# A minibinder against a DUF309 protein

The target was a DUF309 domain-containing protein from unclassified Ignavibacteria, possibly just one domain of it. Its binding site was largely helical, mixing aromatic side chains with charged and polar ones.

Target sequence: MSDDRFDRGIQEFNGGRYFECHDLLEDLWHDTRGRDRLFLQGLIQVSVGFYHFLNCNYKGAASQFTRGLGKLDGYRPSYHGLELDRFTTEVVHWLAMAEEGLRGSVPAFDESGIPKLQPQVPHVSEQTGSVSR

Starting minibinder, 79 residues: KKRRKRRKKYLKKLQEILEKRFSEQGTTFNSNYSDEELLTALMTGVPPPGMTEEQFKELTDLYFEYKSLDEDEEEEEEQ

Co-folded model of the target and the binder:
Amino acid sequence: MSDDRFDRGIQEFNGGRYFECHDLLEDLWHDTRGRDRLFLQGLIQVSVGFYHFLNCNYKGAASQFTRGLGKLDGYRPSYHGLELDRFTTEVVHWLAMAEEGLRGSVPAFDESGIPKLQPQVPHVSEQTGSVSR
Amino acid sequence: KKRRKRRKKYLKKLQEILEKRFSEQGTTFNSNYSDEELLTALMTGVPPPGMTEEQFKELTDLYFEYKSLDEDEEEEEEQ
Repeated sequence: MSDDRFDRGIQEFNGGRYFECHDLLEDLWHDTRGRDRLFLQGLIQVSVGFYHFLNCNYKGAASQFTRGLGKLDGYRPSYHGLELDRFTTEVVHWLAMAEEGLRGSVPAFDESGIPKLQPQVPHVSEQTGSVSR
Repeated sequence: KKRRKRRKKYLKKLQEILEKRFSEQGTTFNSNYSDEELLTALMTGVPPPGMTEEQFKELTDLYFEYKSLDEDEEEEEEQ
């Protein structure tokens, strides 16, 4: 996606500014048609999910994570330069924590554990062979 | 501009919904917040003056739930 609002939205998400991410991507989403529209909505919903989670609204977080994950599933393993398999797997983890919060069990978490939207790794394994973690 | 107009209409509707909801519960809700006051509150996570934490949580839930649906096509209700 070549729109500046997309790159800026991703930067806001990775900076932990989930409302701002949602605001930018929603603006882009209103101008977007075709296959990309649902992808943007999925990203927006995950961002809103983290917004709710960090404000201790576990009902809102679980709802948004569920809907966002359902949309992003169709774009795995990657789409528009973003790696989505690991990202969505991590978001499922945060969904589970939100569900525990709904049941009254306060989740224990570290904000630094919130996944980042990262560039897809090139298929050529230079990076994989060099950075085995 | 389009985003600002859509947001203004949306925030006005949410305040109307909340005013009715809390009035039915016998609770006072001050429904004349400006768009700027509500946006600042949403961005900071801090309720505007006169809004309780519970009321703010409901506002926040409605703000994102109402917007996340593809049912915006019903905007032709303007007549």

All structures and binding changes here were computed, and none was measured.

Initially, the binder's basic N-terminal stretch met target D23, H30 and D31, helix 2 lay against target F19, and helix 3 ran from target N57 to E26 and R67. Each candidate was built on, and compared with, the current lead. Mutations always refer to the binder.

## Helix 3 and the aromatic patch

When F64->Y was made, predicted binding went down. Binder F64, in helix 3, had nestled among target F19, H22, V48, Y51 and H52, whereas the tyrosine version could not be placed reliably. Tyrosine adds only a hydroxyl, which suggests that this pocket had little room or no hydrogen-bond partner for it.

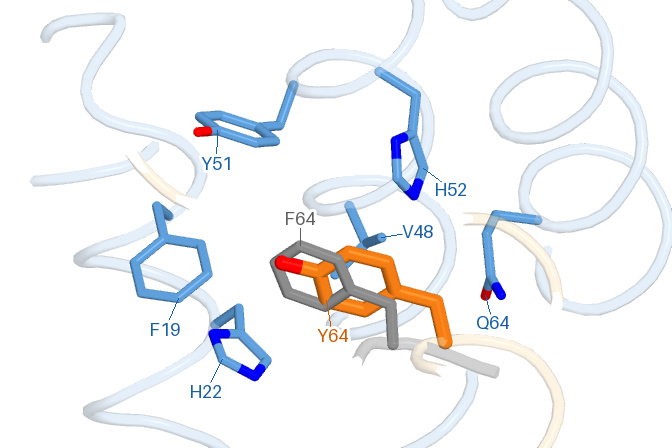
F64->Y beside target F19, H22, V48, Y51 and H52, with the old side chain gray, the new one orange and target residues blue. Here and below, any dashes link polar atoms that lie close in one sampled model; the text counts only contacts that most of the models share.

With E53->Q + T60->S + K67->S + S68->F, all in helix 3, predicted affinity rose. Binder F68 gave up the serine's hydrogen bond to target R67 and settled against W29, Q41 and I44, a surface suited to a hydrophobic ring. Binder S67 reached target E26 through a hydrogen bond instead of a salt bridge. The binder's S60 only grazed target Y51, its Q53 made no lasting contact, and its R6 lost a hydrogen bond to target H30. The gain could not be assigned to one mutation, and all four entered the current lead.

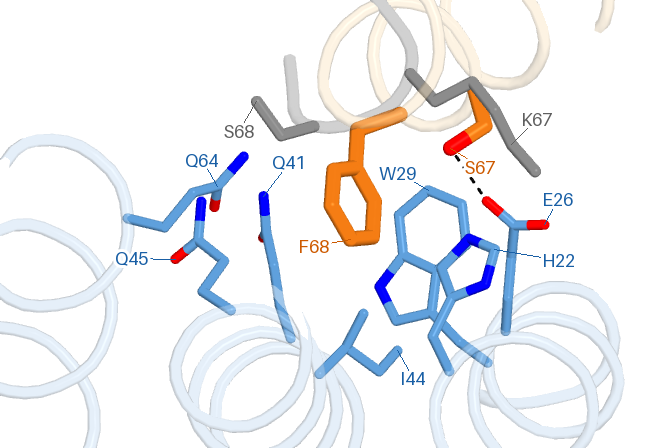
S68->F and K67->S near target E26, W29, Q41 and I44.

The binder was next altered by F64->N + S67->H + E71->L, and its modelled grip loosened sharply. No reliable pose emerged. These helix 3 mutations replaced the pocket's ring, the serine bonded to target E26, and a glutamate lying on target W29 and H30. Small, polar asparagine would fill an aromatic pocket poorly, though the others may have contributed.

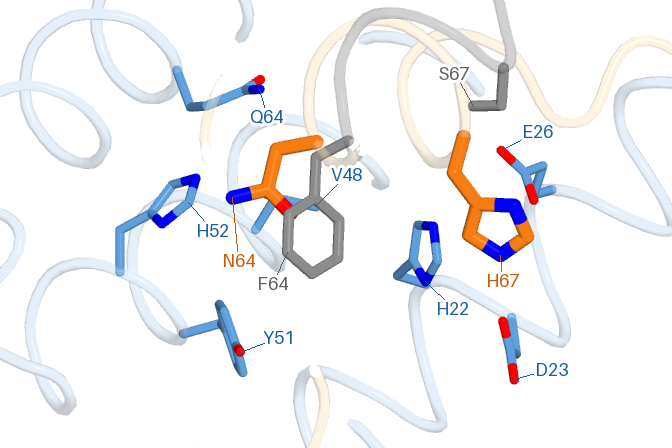
F64->N and S67->H, overlaid on the earlier pose, near target H22, E26, Y51 and H52.

Making R7->L + F64->Y + E71->P sent predicted binding far down, again leaving the pose uncertain. Besides repeating the tyrosine, this candidate removed helix 1's salt bridge to target D23 and put proline, which tends to break helices, where helix 3 met target W29 and H30. Either could have compounded the tyrosine's cost.

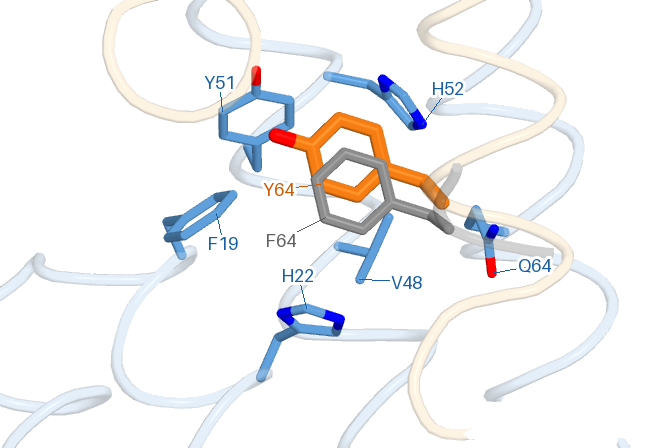
F64->Y, overlaid on the earlier pose, among target F19, H22, V48, Y51 and H52.

## The surface around target W29

Under F68->Q, computed affinity held steady. The helix 3 ring had rested on target W29, Q41 and I44, while glutamine hydrogen-bonded to target Q41 and Q45. Polar pairing apparently compensated for the lost packing, but the current lead kept its phenylalanine.

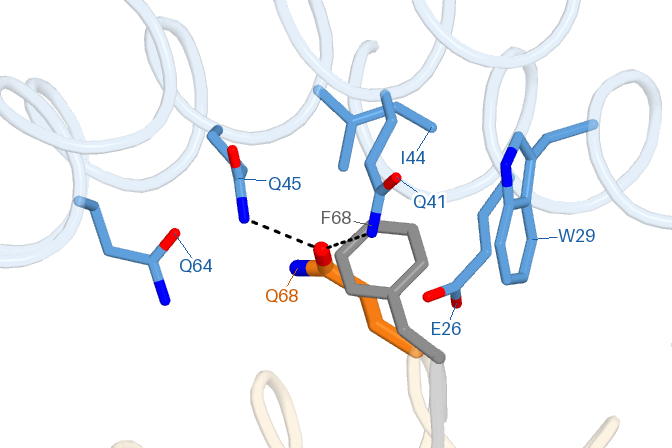
F68->Q near target W29, Q41, I44 and Q45.

Altering the same position by F68->I left the predicted grip about as it was. Isoleucine retained target W29 and I44 and touched E26 instead of Q41. An aromatic ring therefore seemed dispensable here, although the current lead stayed unchanged.

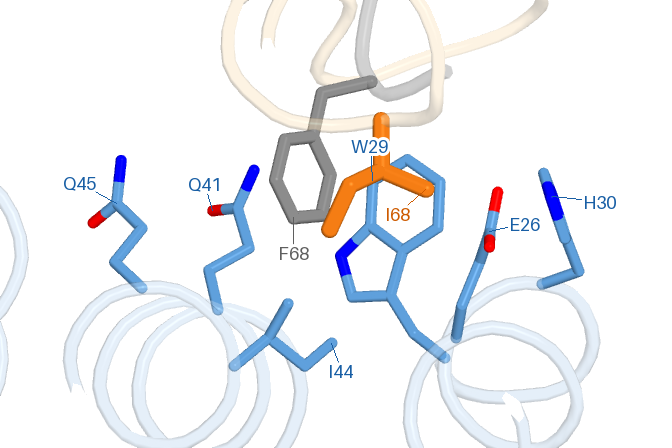
F68->I near target E26, W29, Q41 and I44.

## Helix 2 and the flanks of helix 3

When M43->K was made in helix 2, predicted binding went up, and the lysine joined the current lead. Both side chains lay on target F19, so the contacts did not explain the gain. Lysine's hydrocarbon stem can pack much as methionine does, and its charge may have suited nearby target E20, though no salt bridge appeared.

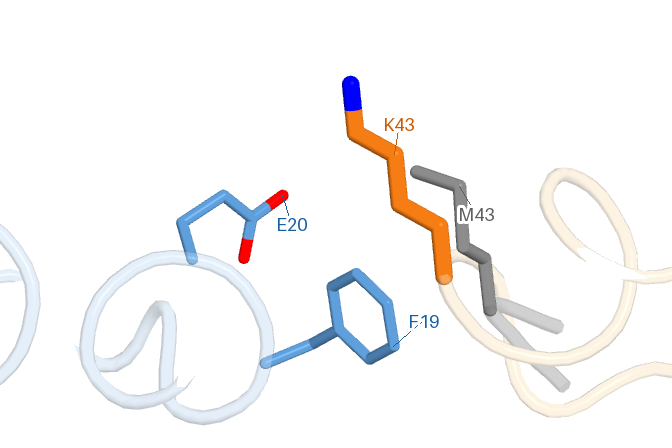
M43->K beside target F19 and E20.

With D72->E, modelled affinity hardly moved. This helix 3 acid went from brushing target R37 to brushing Q41, and binder E71 came off target H30. Lengthening so peripheral a side chain seemed to matter little, and the aspartate stayed.

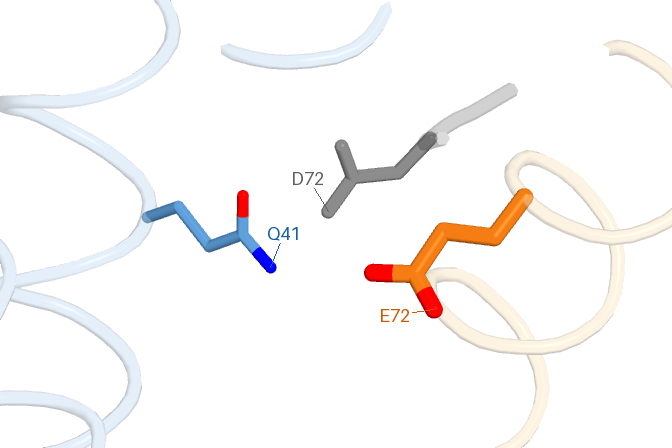
D72->E near target Q41, with the old binder overlaid on the new pose.

The combination Q25->R + S67->L + F68->S greatly loosened the predicted grip. Binder L67 exchanged the serine's hydrogen bond to target E26 for packing on W29, I44 and Q45 and a backbone bond to Q41, while binder S68 turned to target R67. Position 25, in helix 1, made no steady contact either way. The binder shifted, losing its E65 salt bridge to target R67, its K57 bond to target C56 and its E71 contact with target H30. Leucine may have claimed the surface the ring vacated, pulling helix 3 out of register.

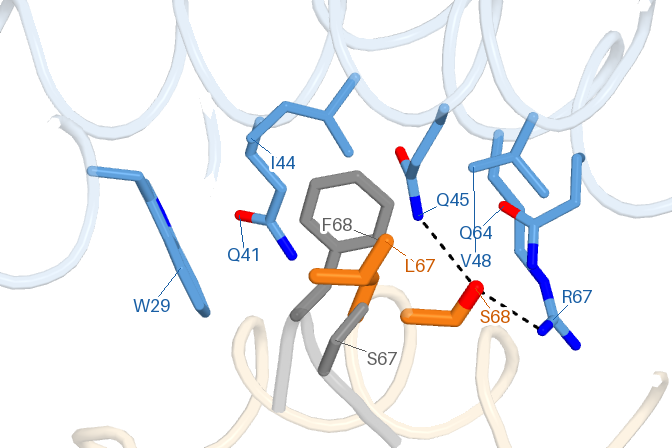
S67->L and F68->S near target W29, I44, Q45 and R67, with the old binder overlaid on the new pose.

After G45->A + F64->G + D72->E + E75->R, predicted binding fell steeply and no dependable pose remained. Binder loop residues G45 and E75 had made little or no contact, and D72->E alone had been about neutral. The likeliest cause was glycine at 64, which would leave the aromatic pocket empty and destabilize helix 3.

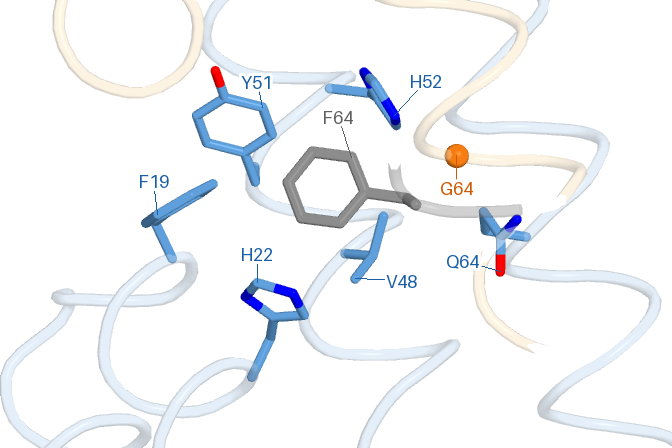
F64->G among target F19, H22, V48, Y51 and H52.

## The target's N57 loop

Through R6->S + K57->N + D61->N, computed affinity rose, and all three passed into the current lead. In helix 3, binder N57 still lay against target N57 but lacked the lysine's bond to the C56 backbone, while binder N61 preserved the hydrogen bond to target N57. Helix 1's S6 no longer touched target H30, nor did binder E71. Neutral amides may suit this polar loop, but these contacts offered no clear explanation for the gain.

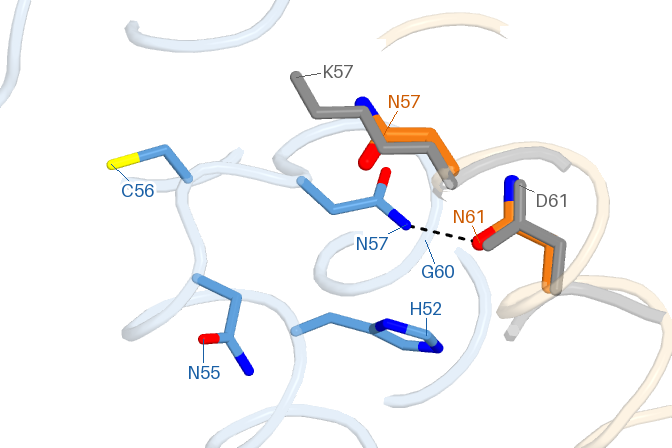
D61->N and K57->N near target N55, C56 and N57.

The binder was then altered by L42->E + G45->A + N61->H + E71->D, and its predicted grip loosened. In helix 2, E42 kept the backbone bond to target Y51, added another bond to it and touched F19. Binder A45 packed on target Y51 and N55, binder N57 gained a backbone bond to its target namesake, and binder E65 leaned on target R67. However, binder H61 left target N57 for K59 and G60, the shorter D71 lost target W29 and the R37 salt bridge, and binder Y63 came off target F19. Those losses apparently outweighed the additions.

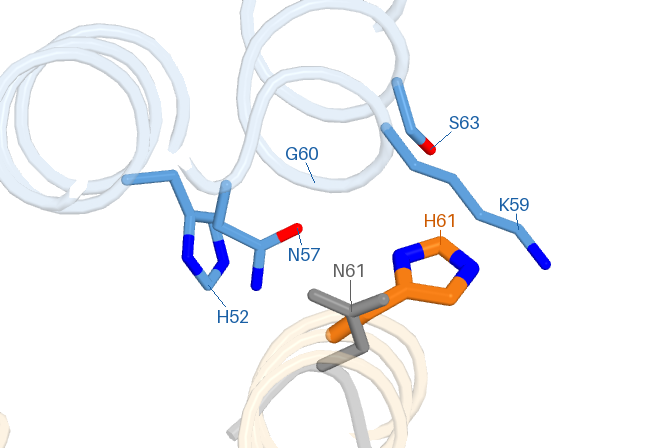
N61->H near target N57, K59 and G60.

## Around target Y51 and W29

Making A41->L in helix 2 lowered predicted binding substantially. Alanine had just skimmed target Y51, leucine made no steady contact, and binder E71 lost its salt bridge to target R37. Those changes hardly accounted for so large a drop; perhaps the extra bulk disturbed the binder's own packing.

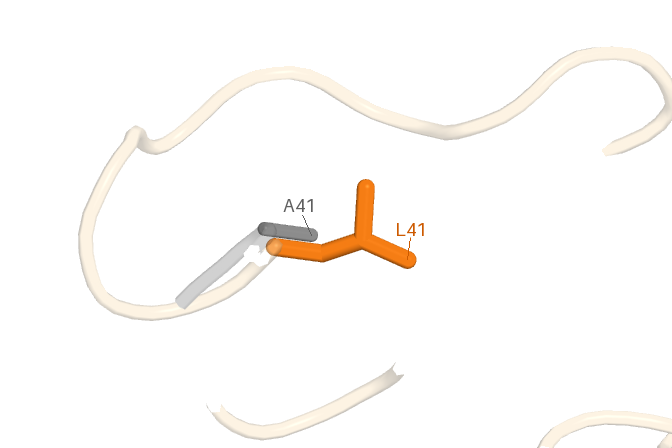
A41->L, with no target residue close enough to be drawn.

With L42->Y + S60->V + Y63->Q, modelled affinity fell sharply. Binder Y42 kept the backbone bond to target Y51 and reached F19, and binder V60 pressed on target Y51 and H52, which serine had only grazed. Meanwhile, binder Q63 lost the tyrosine's contact with target F19, and binder E71 let go of target W29 and R37. Losing the ring or crowding position 60 could have unseated helix 3.

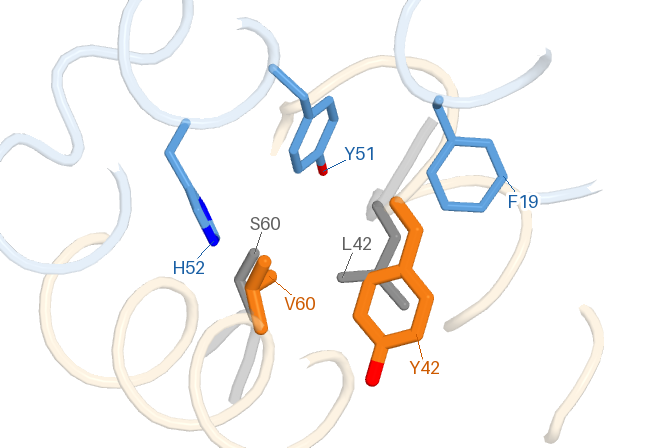
L42->Y and S60->V near target F19, Y51 and H52.

Introducing R4->Q + S60->V + F68->H also loosened the computed grip considerably. Binder loop position 4 had no steady contact before or after, and V60 again lay on target Y51. Binder H68 lost the phenylalanine's hold on target W29, Q41, I44 and Q45 without forming glutamine's hydrogen bonds. That uncompensated loss was a plausible cause, as was the valine shared with the previous candidate.

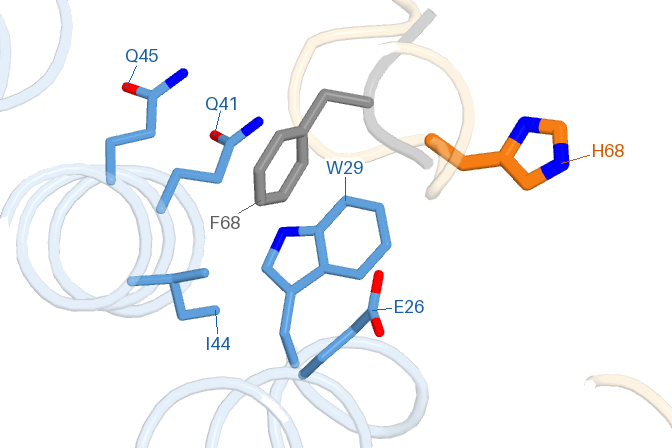
F68->H near target W29, Q41, I44 and Q45.

When N57->Y + F68->Q + E71->V was made in helix 3, predicted binding stayed roughly level, and the current lead was retained. Binder Y57 packed on target C56 and N57 and hydrogen-bonded to the backbone of N55 and C56. Binder Q68 traded packing for a hydrogen bond to target Q45, while binder V71 lost target W29 and R37. Gains at the loop may have offset that loss.

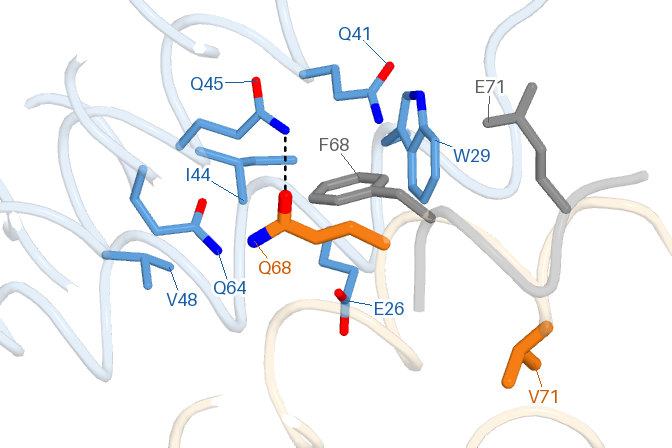
F68->Q and E71->V near target W29, Q41, I44 and Q45.

## The interface as a whole

The best design carried R6->S + M43->K + E53->Q + K57->N + T60->S + D61->N + K67->S + S68->F. It was predicted to bind far better than the start, with a confidently modelled interface.

Final sequence: KKRRKSRKKYLKKLQEILEKRFSEQGTTFNSNYSDEELLTALKTGVPPPGMTQEQFNELSNLYFEYSFLDEDEEEEEEQ

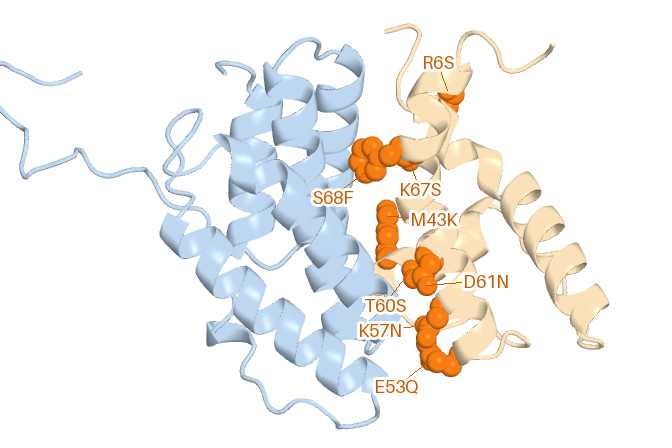
The final complex, with the target pale blue, the binder pale orange and side chains that differ from the start as orange spheres.

Above all, the predictions favored phenylalanine at binder 64, enclosed by target F19, H22, V48, Y51 and H52. Every candidate replacing it lost a reliable pose, even with tyrosine alone. Beside this pocket, they favored lysine over methionine at binder 43 and small alanine over leucine at 41. Binder Y63 also covered target F19, while binder 42 held target Y51 through its backbone, whichever side chain was tried.

Binder 68 accepted either hydrophobic packing on target W29 and I44 or glutamine bonding to target Q45. The favored design also paired binder S67 with target E26, binder amides at 57 and 61 with target N57, and binder E65 and E71 with target R67 and R37, though none of these was tested alone.

On weaker evidence, from combined mutations, the predictions argued against valine at binder 60, glutamine at 63, bulky residues at 67 and histidine at 61 or 68. They did not reliably reward added contacts, especially when helix 3 lost its hold elsewhere.